User: The target is a sigma-70 family RNA polymerase sigma factor from Bacillaceae: MTNVRETILEWFYLYSNDVYNFLVYYTCTTDVEDLVQEVFIKAGRGLHSYKNQSSPKTWLFTIARNTAIDKARKKETKISKNSTTFDERFWEQQT

The starting antibody Fv, numbered sequentially along each chain: VH: QVQLVQSGAEVKKPGASVKVSCKASGYLFEFYAIHWVRQAPGQRPEWMGWIQLALGKTKYSQKFQDRVNLTRDTSASTVFMELINLRFEDTAIYYCIRDPGFTPWGQGTLVTVSS VL: EIVLTQSPLSLPVTLGQPASISCRSSQDLVHSFGGSYLNWFQQRPGQSPRRLIYKASIRDSGVPDRFSGSGSGTDFTLRISRVEAEDIGVYYCMQDLNLIPTFGQGTRLEIK

Folding the sequences together gives this model.
Amino acid sequence: MTNVRETILEWFYLYSNDVYNFLVYYTCTTDVEDLVQEVFIKAGRGLHSYKNQSSPKTWLFTIARNTAIDKARKKETKISKNSTTFDERFWEQQT
Amino acid sequence: QVQLVQSGAEVKKPGASVKVSCKASGYLFEFYAIHWVRQAPGQRPEWMGWIQLALGKTKYSQKFQDRVNLTRDTSASTVFMELINLRFEDTAIYYCIRDPGFTPWGQGTLVTVSS
Amino acid sequence: EIVLTQSPLSLPVTLGQPASISCRSSQDLVHSFGGSYLNWFQQRPGQSPRRLIYKASIRDSGVPDRFSGSGSGTDFTLRISRVEAEDIGVYYCMQDLNLIPTFGQGTRLEIK
Repeated sequence: MTNVRETILEWFYLYSNDVYNFLVYYTCTTDVEDLVQEVFIKAGRGLHSYKNQSSPKTWLFTIARNTAIDKARKKETKISKNSTTFDERFWEQQT
Repeated sequence: QVQLVQSGAEVKKPGASVKVSCKASGYLFEFYAIHWVRQAPGQRPEWMGWIQLALGKTKYSQKFQDRVNLTRDTSASTVFMELINLRFEDTAIYYCIRDPGFTPWGQGTLVTVSS
Repeated sequence: EIVLTQSPLSLPVTLGQPASISCRSSQDLVHSFGGSYLNWFQQRPGQSPRRLIYKASIRDSGVPDRFSGSGSGTDFTLRISRVEAEDIGVYYCMQDLNLIPTFGQGTRLEIK
């Protein structure tokens, strides 16, 4: 327990911005803070299965991708036609 | 070892186009985007756009959106930046950069526009 | 657009002495869950930029410990505790909040 919590807190410190950026690229929206939290929760739950075959960052990205896919499937079940819409306020400020 | 290797330097006339390649190795291509920036002599880097590699989504700087096109060839782990209707002020070193992390940068491709 | 303003733009330093470079952002660079989206890059003459610091204060792998970053929100500092000859070059701050990066003007570090 304590070792898992310490590991996940360290990984959050080192990698949370990278996980956030990946999720924005992958989902096409900046509304991903809950997904970031979910990724690290899942990493903690699955840490016992992590065998160091990949870097911690790569493993976190794999969890993040799978988490995003699962959310997209739930959105697809709700028959959403705007699944690819970006947050235009974010992009409007940059153009 | 993560590397971005760009195509070689180019000399072009005004009005021509250039296509710069950036080949990625040493990482899982699907998890990343590639940014393109350019750096004119003595100037700060200037962002041109990004391409997300898994889904092919792109975003372009407003300054460049009418002249730049980013594409990818996932089977070759390569991205391409094409800039059309070249002007003298397009003379710069063009870099591809991996994100998340904004590292590594490619070695840069000098594009010189001269008559 | 998030504007980054560096100071100084030119920094002559005696070898072995400390150096500090400031970067001020027009907007807060922090998300609710964590650290600042502020990065520091070193560009040696004739080379592509190299990341030194990310998340405002985390040294990248292989970066000497004489480099440190500090600050949060809108005000950030890169510090070199003892300048060495290989530190000559231009230093940029860069923000990557919301995936559209912008760069500071650069600080040219030279040995006087």

Advisor: Every structure here, and every gain, loss or neutral effect, is a computational estimate rather than a measurement.

User: With the starting design as the reference, what does heavy-chain F31W/light-chain I100L do? F31 rests against target F22, F61, T62 and R65, and I100 against target Q94.

Advisor: This variant is predicted to bind more weakly. No reliable binding arrangement emerges, so its contacts are unknown. Tryptophan may be too bulky for the site, but either change could be responsible.

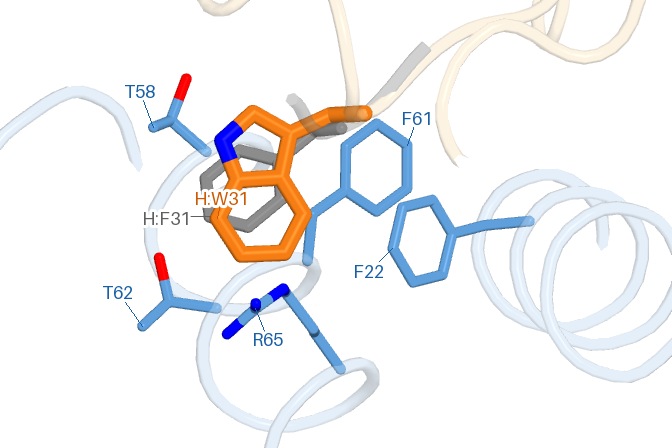
Heavy-chain F31W by target F22, F61, T62 and R65, with the old side chain gray, the new one orange and target residues blue. In every panel, a dashed line is a polar contact in that particular model; the text follows the consensus of the predictions, so the two can differ.

User: What about heavy-chain F102D? F102 has no consistent contact with the target.

Advisor: It gives a predicted gain and becomes the reference. D102 has no consistent contact either, so the effect seems indirect. Heavy-chain R98 no longer lies near target K57, perhaps easing repulsion between positive charges. New hydrogen bonds join heavy-chain Q52 to the target Y25 backbone and heavy-chain D99 to target N21.

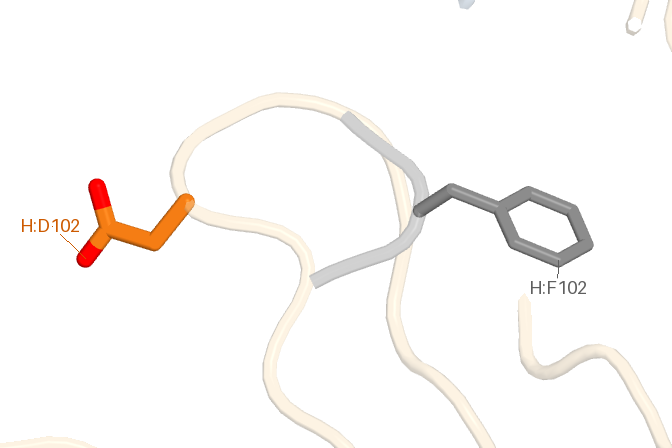
Heavy-chain F102D, with the old binder overlaid on the new pose and no target residue close enough to draw.

User: And heavy-chain F31L/light-chain Y37P? F31 contacts target F22, F61, T62 and R65, while Y37 grazes target N17, Y20 and N21.

Advisor: The predicted effect is negative. L31 keeps only target F22 and R65, and P37 just brushes target N17. Leucine may cover the patch less well than a flat ring, or proline may distort its loop.

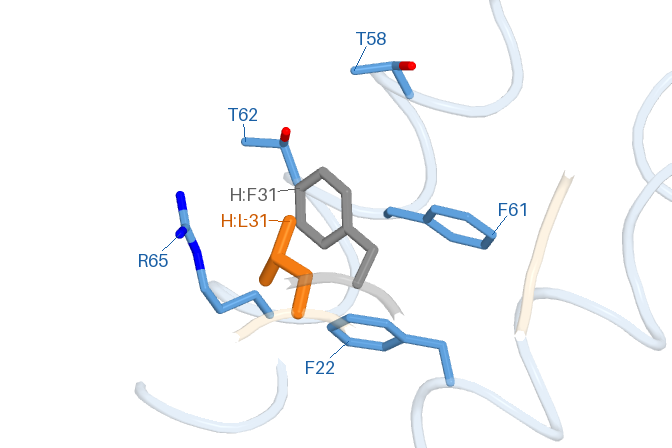
Heavy-chain F31L near target F22, F61, T62 and R65.

User: How does heavy-chain D99M/light-chain L99G fare? D99 hydrogen-bonds to target N21 and Y25, and L99 lies against target N21, V24 and Y25.

Advisor: The pair is predicted to bind more tightly, and both changes enter the reference. M99 lies against target Y25, while the G99 backbone hydrogen-bonds to target N21 and Y25. Removing leucine may let the loop approach the helix, and methionine may spare the cost of burying a charge. Their contributions cannot be separated.

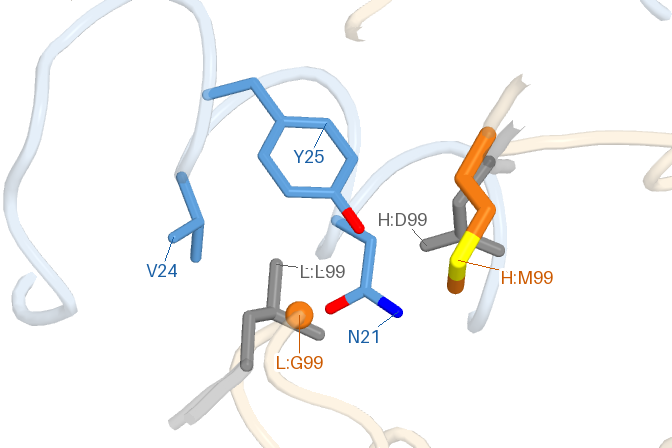
Light-chain L99G and heavy-chain D99M near target N21, V24 and Y25.

User: What happens with light-chain F33Y/G99L? F33 touches target F12, Y20, E33 and V36, and G99 makes those backbone bonds.

Advisor: There is a large predicted loss. Y33 loses target E33, and L99 rests on target N21, V24 and Y25 without the hydrogen bonds. That fits a need for close backbone approach, although the added hydroxyl may also cost something.

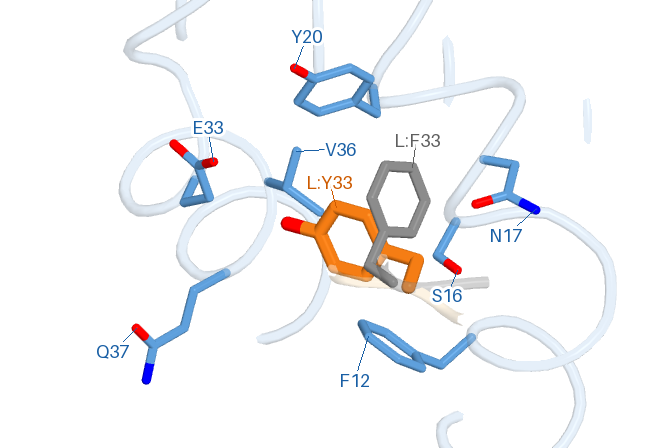
Light-chain F33Y near target F12, Y20, E33 and V36.

User: And heavy-chain L28N/light-chain S32T? L28 has no lasting target contact, and S32 only skims target E33.

Advisor: The predicted effect is positive, so this pair joins the reference. N28 makes no lasting contact and T32 still skims target E33, leaving the gain unexplained by contacts.

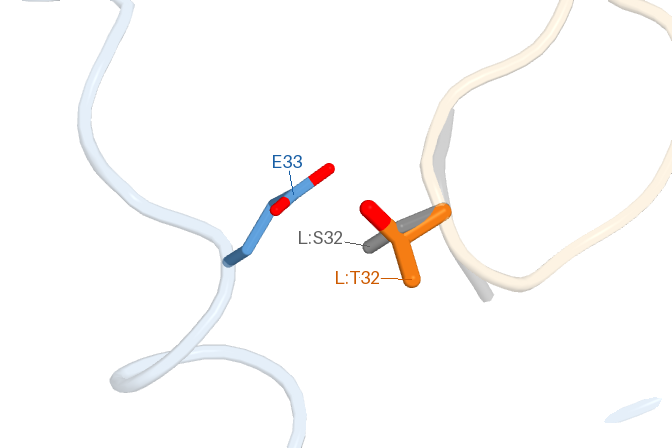
Light-chain S32T beside target E33.

User: What of heavy-chain F31Y/light-chain H31N? F31 sits on target F22, F61, T62 and R65, while H31 rests against target Y20 and hydrogen-bonds to it.

Advisor: This variant is predicted to bind much more weakly. Y31 retains only target R65. N31 still touches target Y20, but both it and light-chain N98 lack the earlier hydrogen bonds to that residue. Either change might have unsettled the fit.

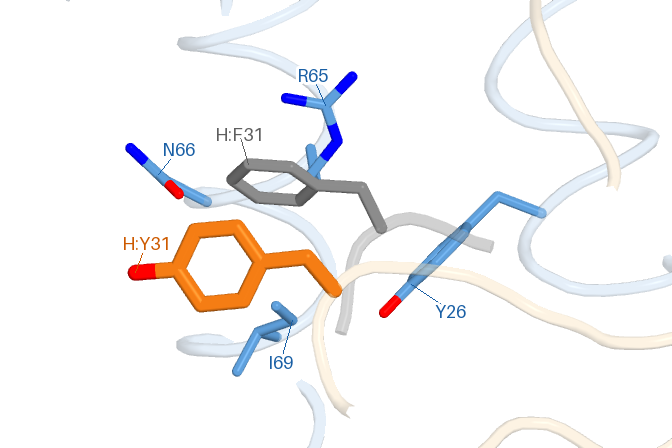
Heavy-chain F31Y near target Y26, R65, N66 and I69, with the old binder overlaid on the new pose.

User: Suppose the changes are heavy-chain F31Y/L55Q. F31 has the same four neighbors, and L55 touches target Y26.

Advisor: Predicted binding is about the same, and the reference stands. Y31 contacts target F22 and F61 and hydrogen-bonds to target T62, while Q55 still touches target Y26. Tyrosine can apparently fit here, which casts suspicion on light-chain H31N in the previous variant.

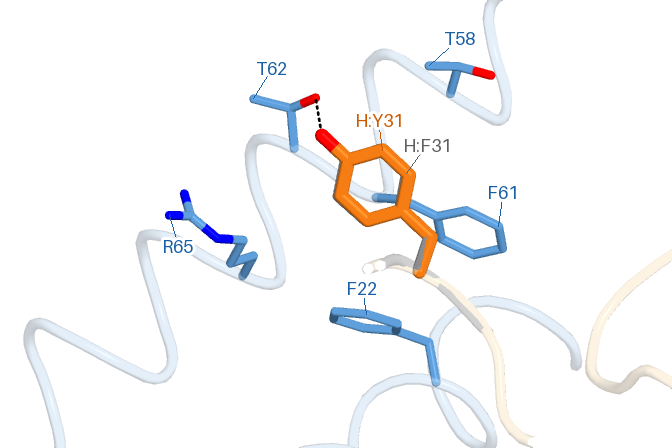
Heavy-chain F31Y near target F22, T58, F61, T62 and R65.

User: And heavy-chain F31Y/light-chain T32S? F31 occupies its usual patch, and T32 grazes target E33.

Advisor: The predicted effect is neutral, so neither is kept. Y31 holds the patch, reaches target T58 and hydrogen-bonds to target T62, while S32 hydrogen-bonds to target E33. Such bonds may merely replace ones to water.

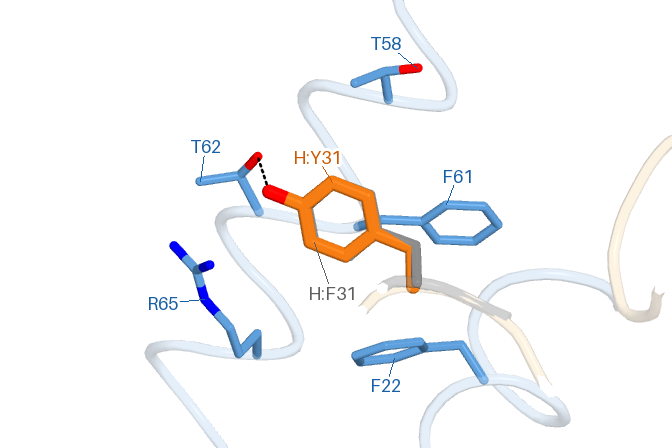
Heavy-chain F31Y beside target F22, T58, F61, T62 and R65.

User: What does light-chain H31L/G99H do? H31 hydrogen-bonds to target Y20, and the G99 backbone to target N21 and Y25.

Advisor: The predicted effect is strongly negative. L31 leaves target Y20 for N17. H99 touches target Y20, N21, V24 and Y25 and hydrogen-bonds to N21, but glycine's backbone bonds are gone. The added contact probably cannot make up for the original polar links.

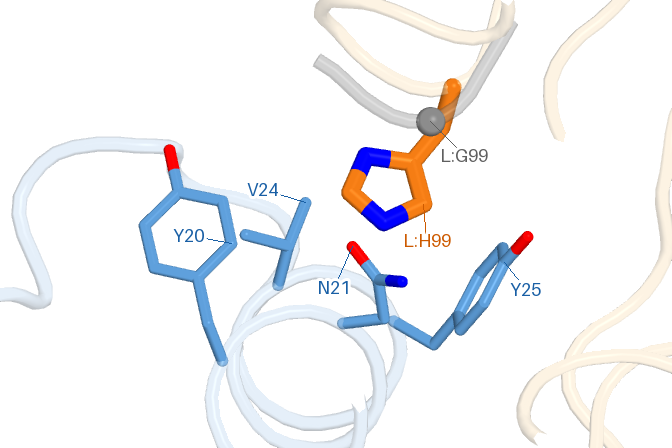
Light-chain G99H near target Y20, N21, V24 and Y25, with the old binder overlaid on the new pose.

User: How about heavy-chain Y32K/A54L? Y32 leans on target F61, and A54 hardly reaches target Y26.

Advisor: A large loss is predicted, with no dependable model of the complex. Lysine would replace an aromatic contact with positive charge near target K57 and R65, and leucine might crowd target Y26. Both explanations are tentative.

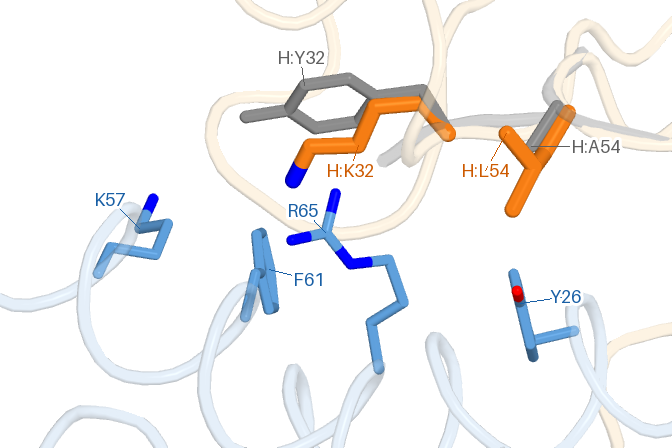
Heavy-chain Y32K/A54L overlaid on the earlier design's pose, near target Y26, K57, F61 and R65.

User: And heavy-chain A33Q/light-chain F33L? A33 sits against target Y25, and F33 against target F12, E33, V36 and Q37.

Advisor: This pair is predicted to bind far more weakly, and its placement is uncertain. Glutamine may not fit beside target Y25, or leucine may fall short of the surface that phenylalanine spans.

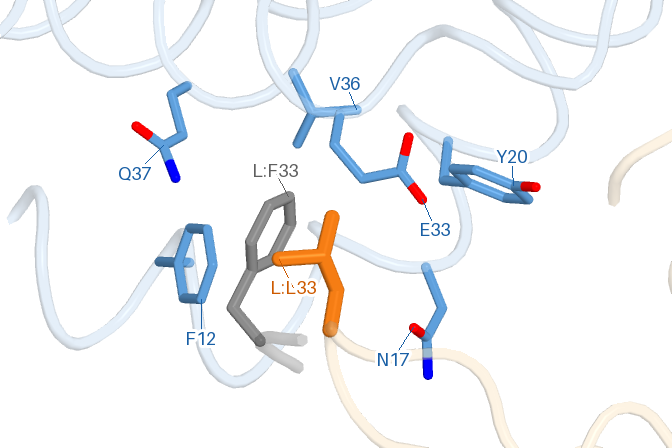
Light-chain F33L near target F12, E33, V36 and Q37.

User: What does light-chain H31N do alone? H31 has its ring contact and hydrogen bond with target Y20.

Advisor: It brings a large predicted loss. N31 touches target Y20 without the hydrogen bond, and the binder shifts: heavy-chain A33 and H35 lose target Y25, and heavy-chain Y32 loses target F61. Histidine's reach and ring seem to help position the whole interface, and this change could account for the earlier loss alongside heavy-chain F31Y.

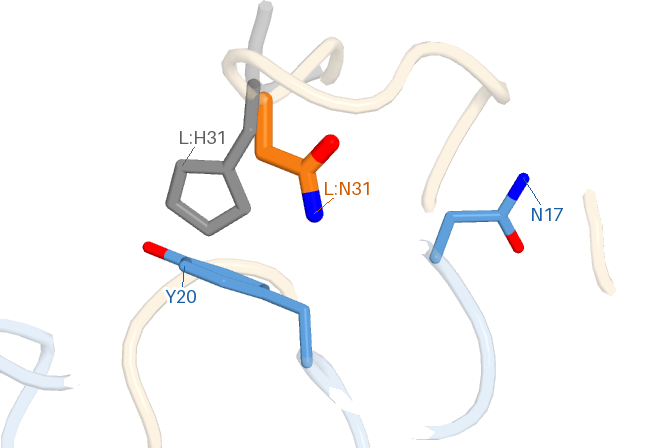
Light-chain H31N near target N17 and Y20, with the old binder overlaid on the new pose.

User: And heavy-chain F31Y alone, where F31 contacts target F22, F61, T62 and R65?

Advisor: Predicted binding is essentially unchanged, and the reference keeps F31. Y31 preserves all four contacts and adds a hydrogen bond to target T62. The shared ring probably does the work, with the hydroxyl simply tolerated.

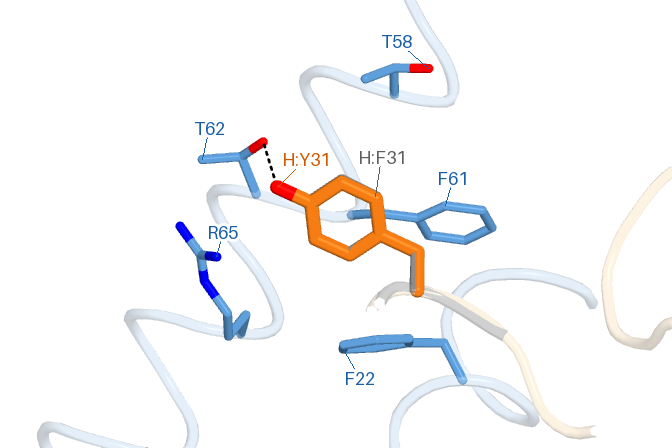
Heavy-chain F31Y with target F22, T58, F61, T62 and R65.

User: What about heavy-chain Y32L/G101R? Y32 touches target F61, and the G101 backbone hydrogen-bonds to target D18.

Advisor: The variant is predicted to bind much more weakly, with no trustworthy arrangement. Arginine could in principle pair with target D18, but it may distort the loop or repel target K57. Losing the ring against target F61 may matter too.

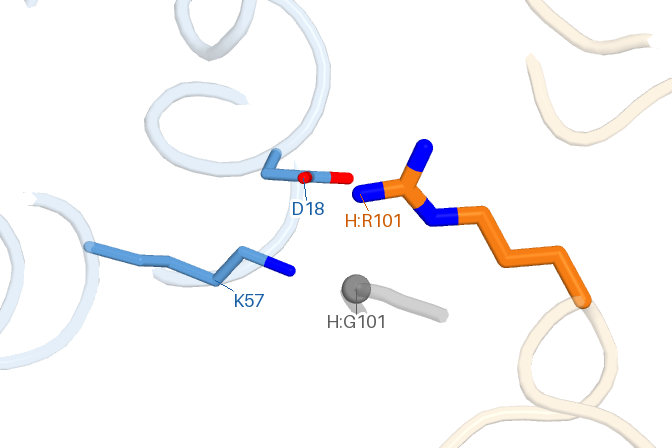
Heavy-chain G101R overlaid on the earlier design's pose, near target D18 and K57.

User: How does heavy-chain F31L/D102A fare? F31 covers target F22, F61, T62 and R65, and D102 now just reaches target K57.

Advisor: The predicted loss is large. L31 loses target T62, A102 has no stable contact, and the bond from heavy-chain G101 to target D18 disappears. Aspartate may support the loop and complement target K57, but the missing ring is also a plausible cause.

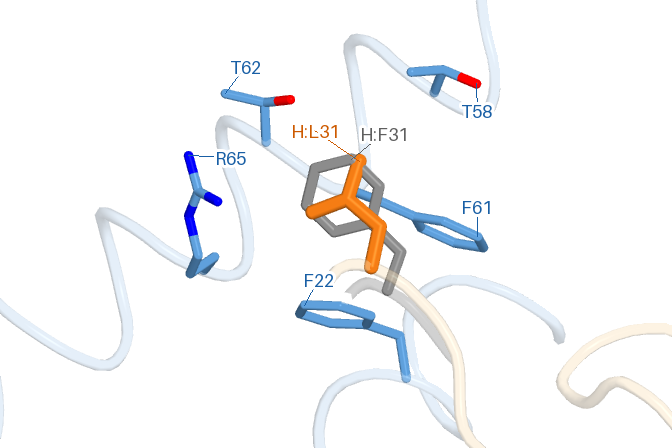
Heavy-chain F31L near target F22, T58, F61, T62 and R65.

User: And light-chain D96Y? The D96 backbone hydrogen-bonds to target N21.

Advisor: Here the predicted effect is negative. Y96 rests against target N21 without that bond, and light-chain N98 loses target T30. The bulky ring probably nudges the loop out of place.

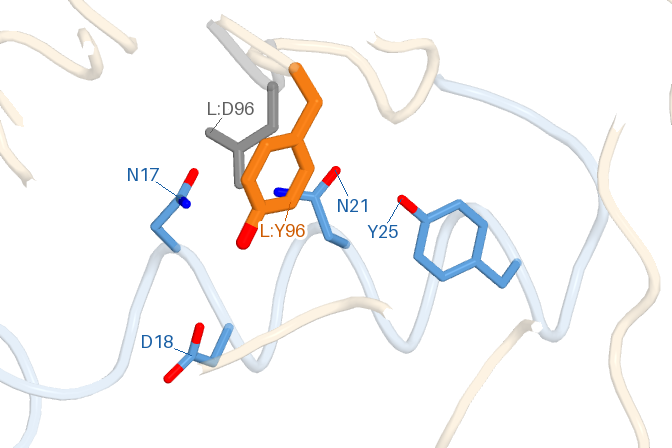
Light-chain D96Y near target N17, D18, N21 and Y25.

User: What happens with heavy-chain A33W/light-chain G99N? A33 touches target Y25, and the G99 backbone bonds to target N21 and Y25.

Advisor: Binding is predicted to be far weaker, and no convincing complex emerges. Both changes enlarge tiny residues beside target Y25, so crowding is a likely cause.

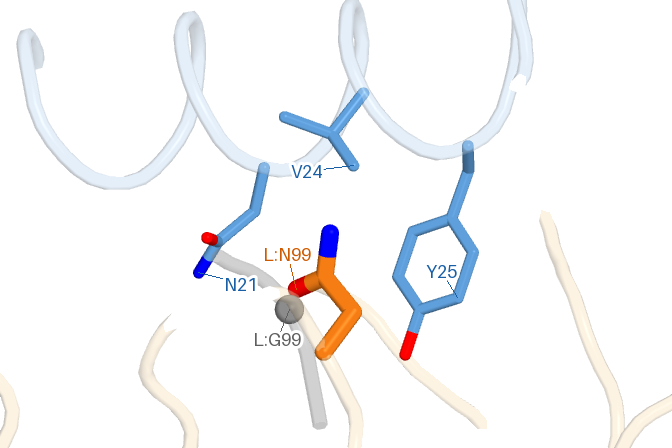
Light-chain G99N near target N21, V24 and Y25.

User: Which design is best overall, and what does this target want from a binder?

Advisor: The best carries heavy-chain L28N/D99M/F102D and light-chain S32T/L99G. It has a confidently modelled interface and is predicted to bind much more tightly than the starting design: VH: QVQLVQSGAEVKKPGASVKVSCKASGYNFEFYAIHWVRQAPGQRPEWMGWIQLALGKTKYSQKFQDRVNLTRDTSASTVFMELINLRFEDTAIYYCIRMPGDTPWGQGTLVTVSS VL: EIVLTQSPLSLPVTLGQPASISCRSSQDLVHTFGGSYLNWFQQRPGQSPRRLIYKASIRDSGVPDRFSGSGSGTDFTLRISRVEAEDIGVYYCMQDLNGIPTFGQGTRLEIK

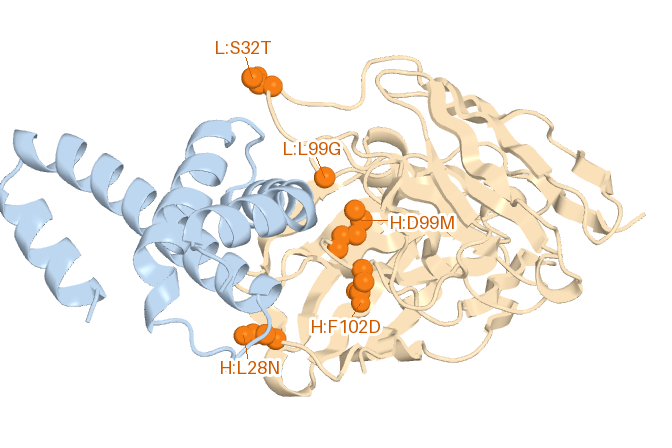
The whole final complex, with the target pale blue, the binder pale orange and side chains that differ from the start as orange spheres.

The predictions favor a close fit around the target helix bearing Y20, N21 and Y25. Light-chain H31 is the best-supported requirement, offering target Y20 both a ring and a hydrogen bond. Light-chain G99 and D96 supply backbone bonds to target N21, as heavy-chain G101 does to target D18. Around target Y25, the favored arrangement is small residues at heavy-chain 33 and light-chain 99, with heavy-chain H35, W50, M99 and P100 enclosing the ring.

On either side, the predictions favor aromatics: phenylalanine or tyrosine at heavy-chain 31 against target F22 and F61, heavy-chain Y32 against target F61, and light-chain F33 against target F12 and V36. Near positively charged target K57, they prefer aspartate to phenylalanine at heavy-chain 102.

They disfavor replacing light-chain H31 or putting a bulky ring at light-chain 96. Enlarging the small residues, swapping aromatics for leucine and adding positive charge near target K57 also look unfavorable, though that evidence comes only from paired changes.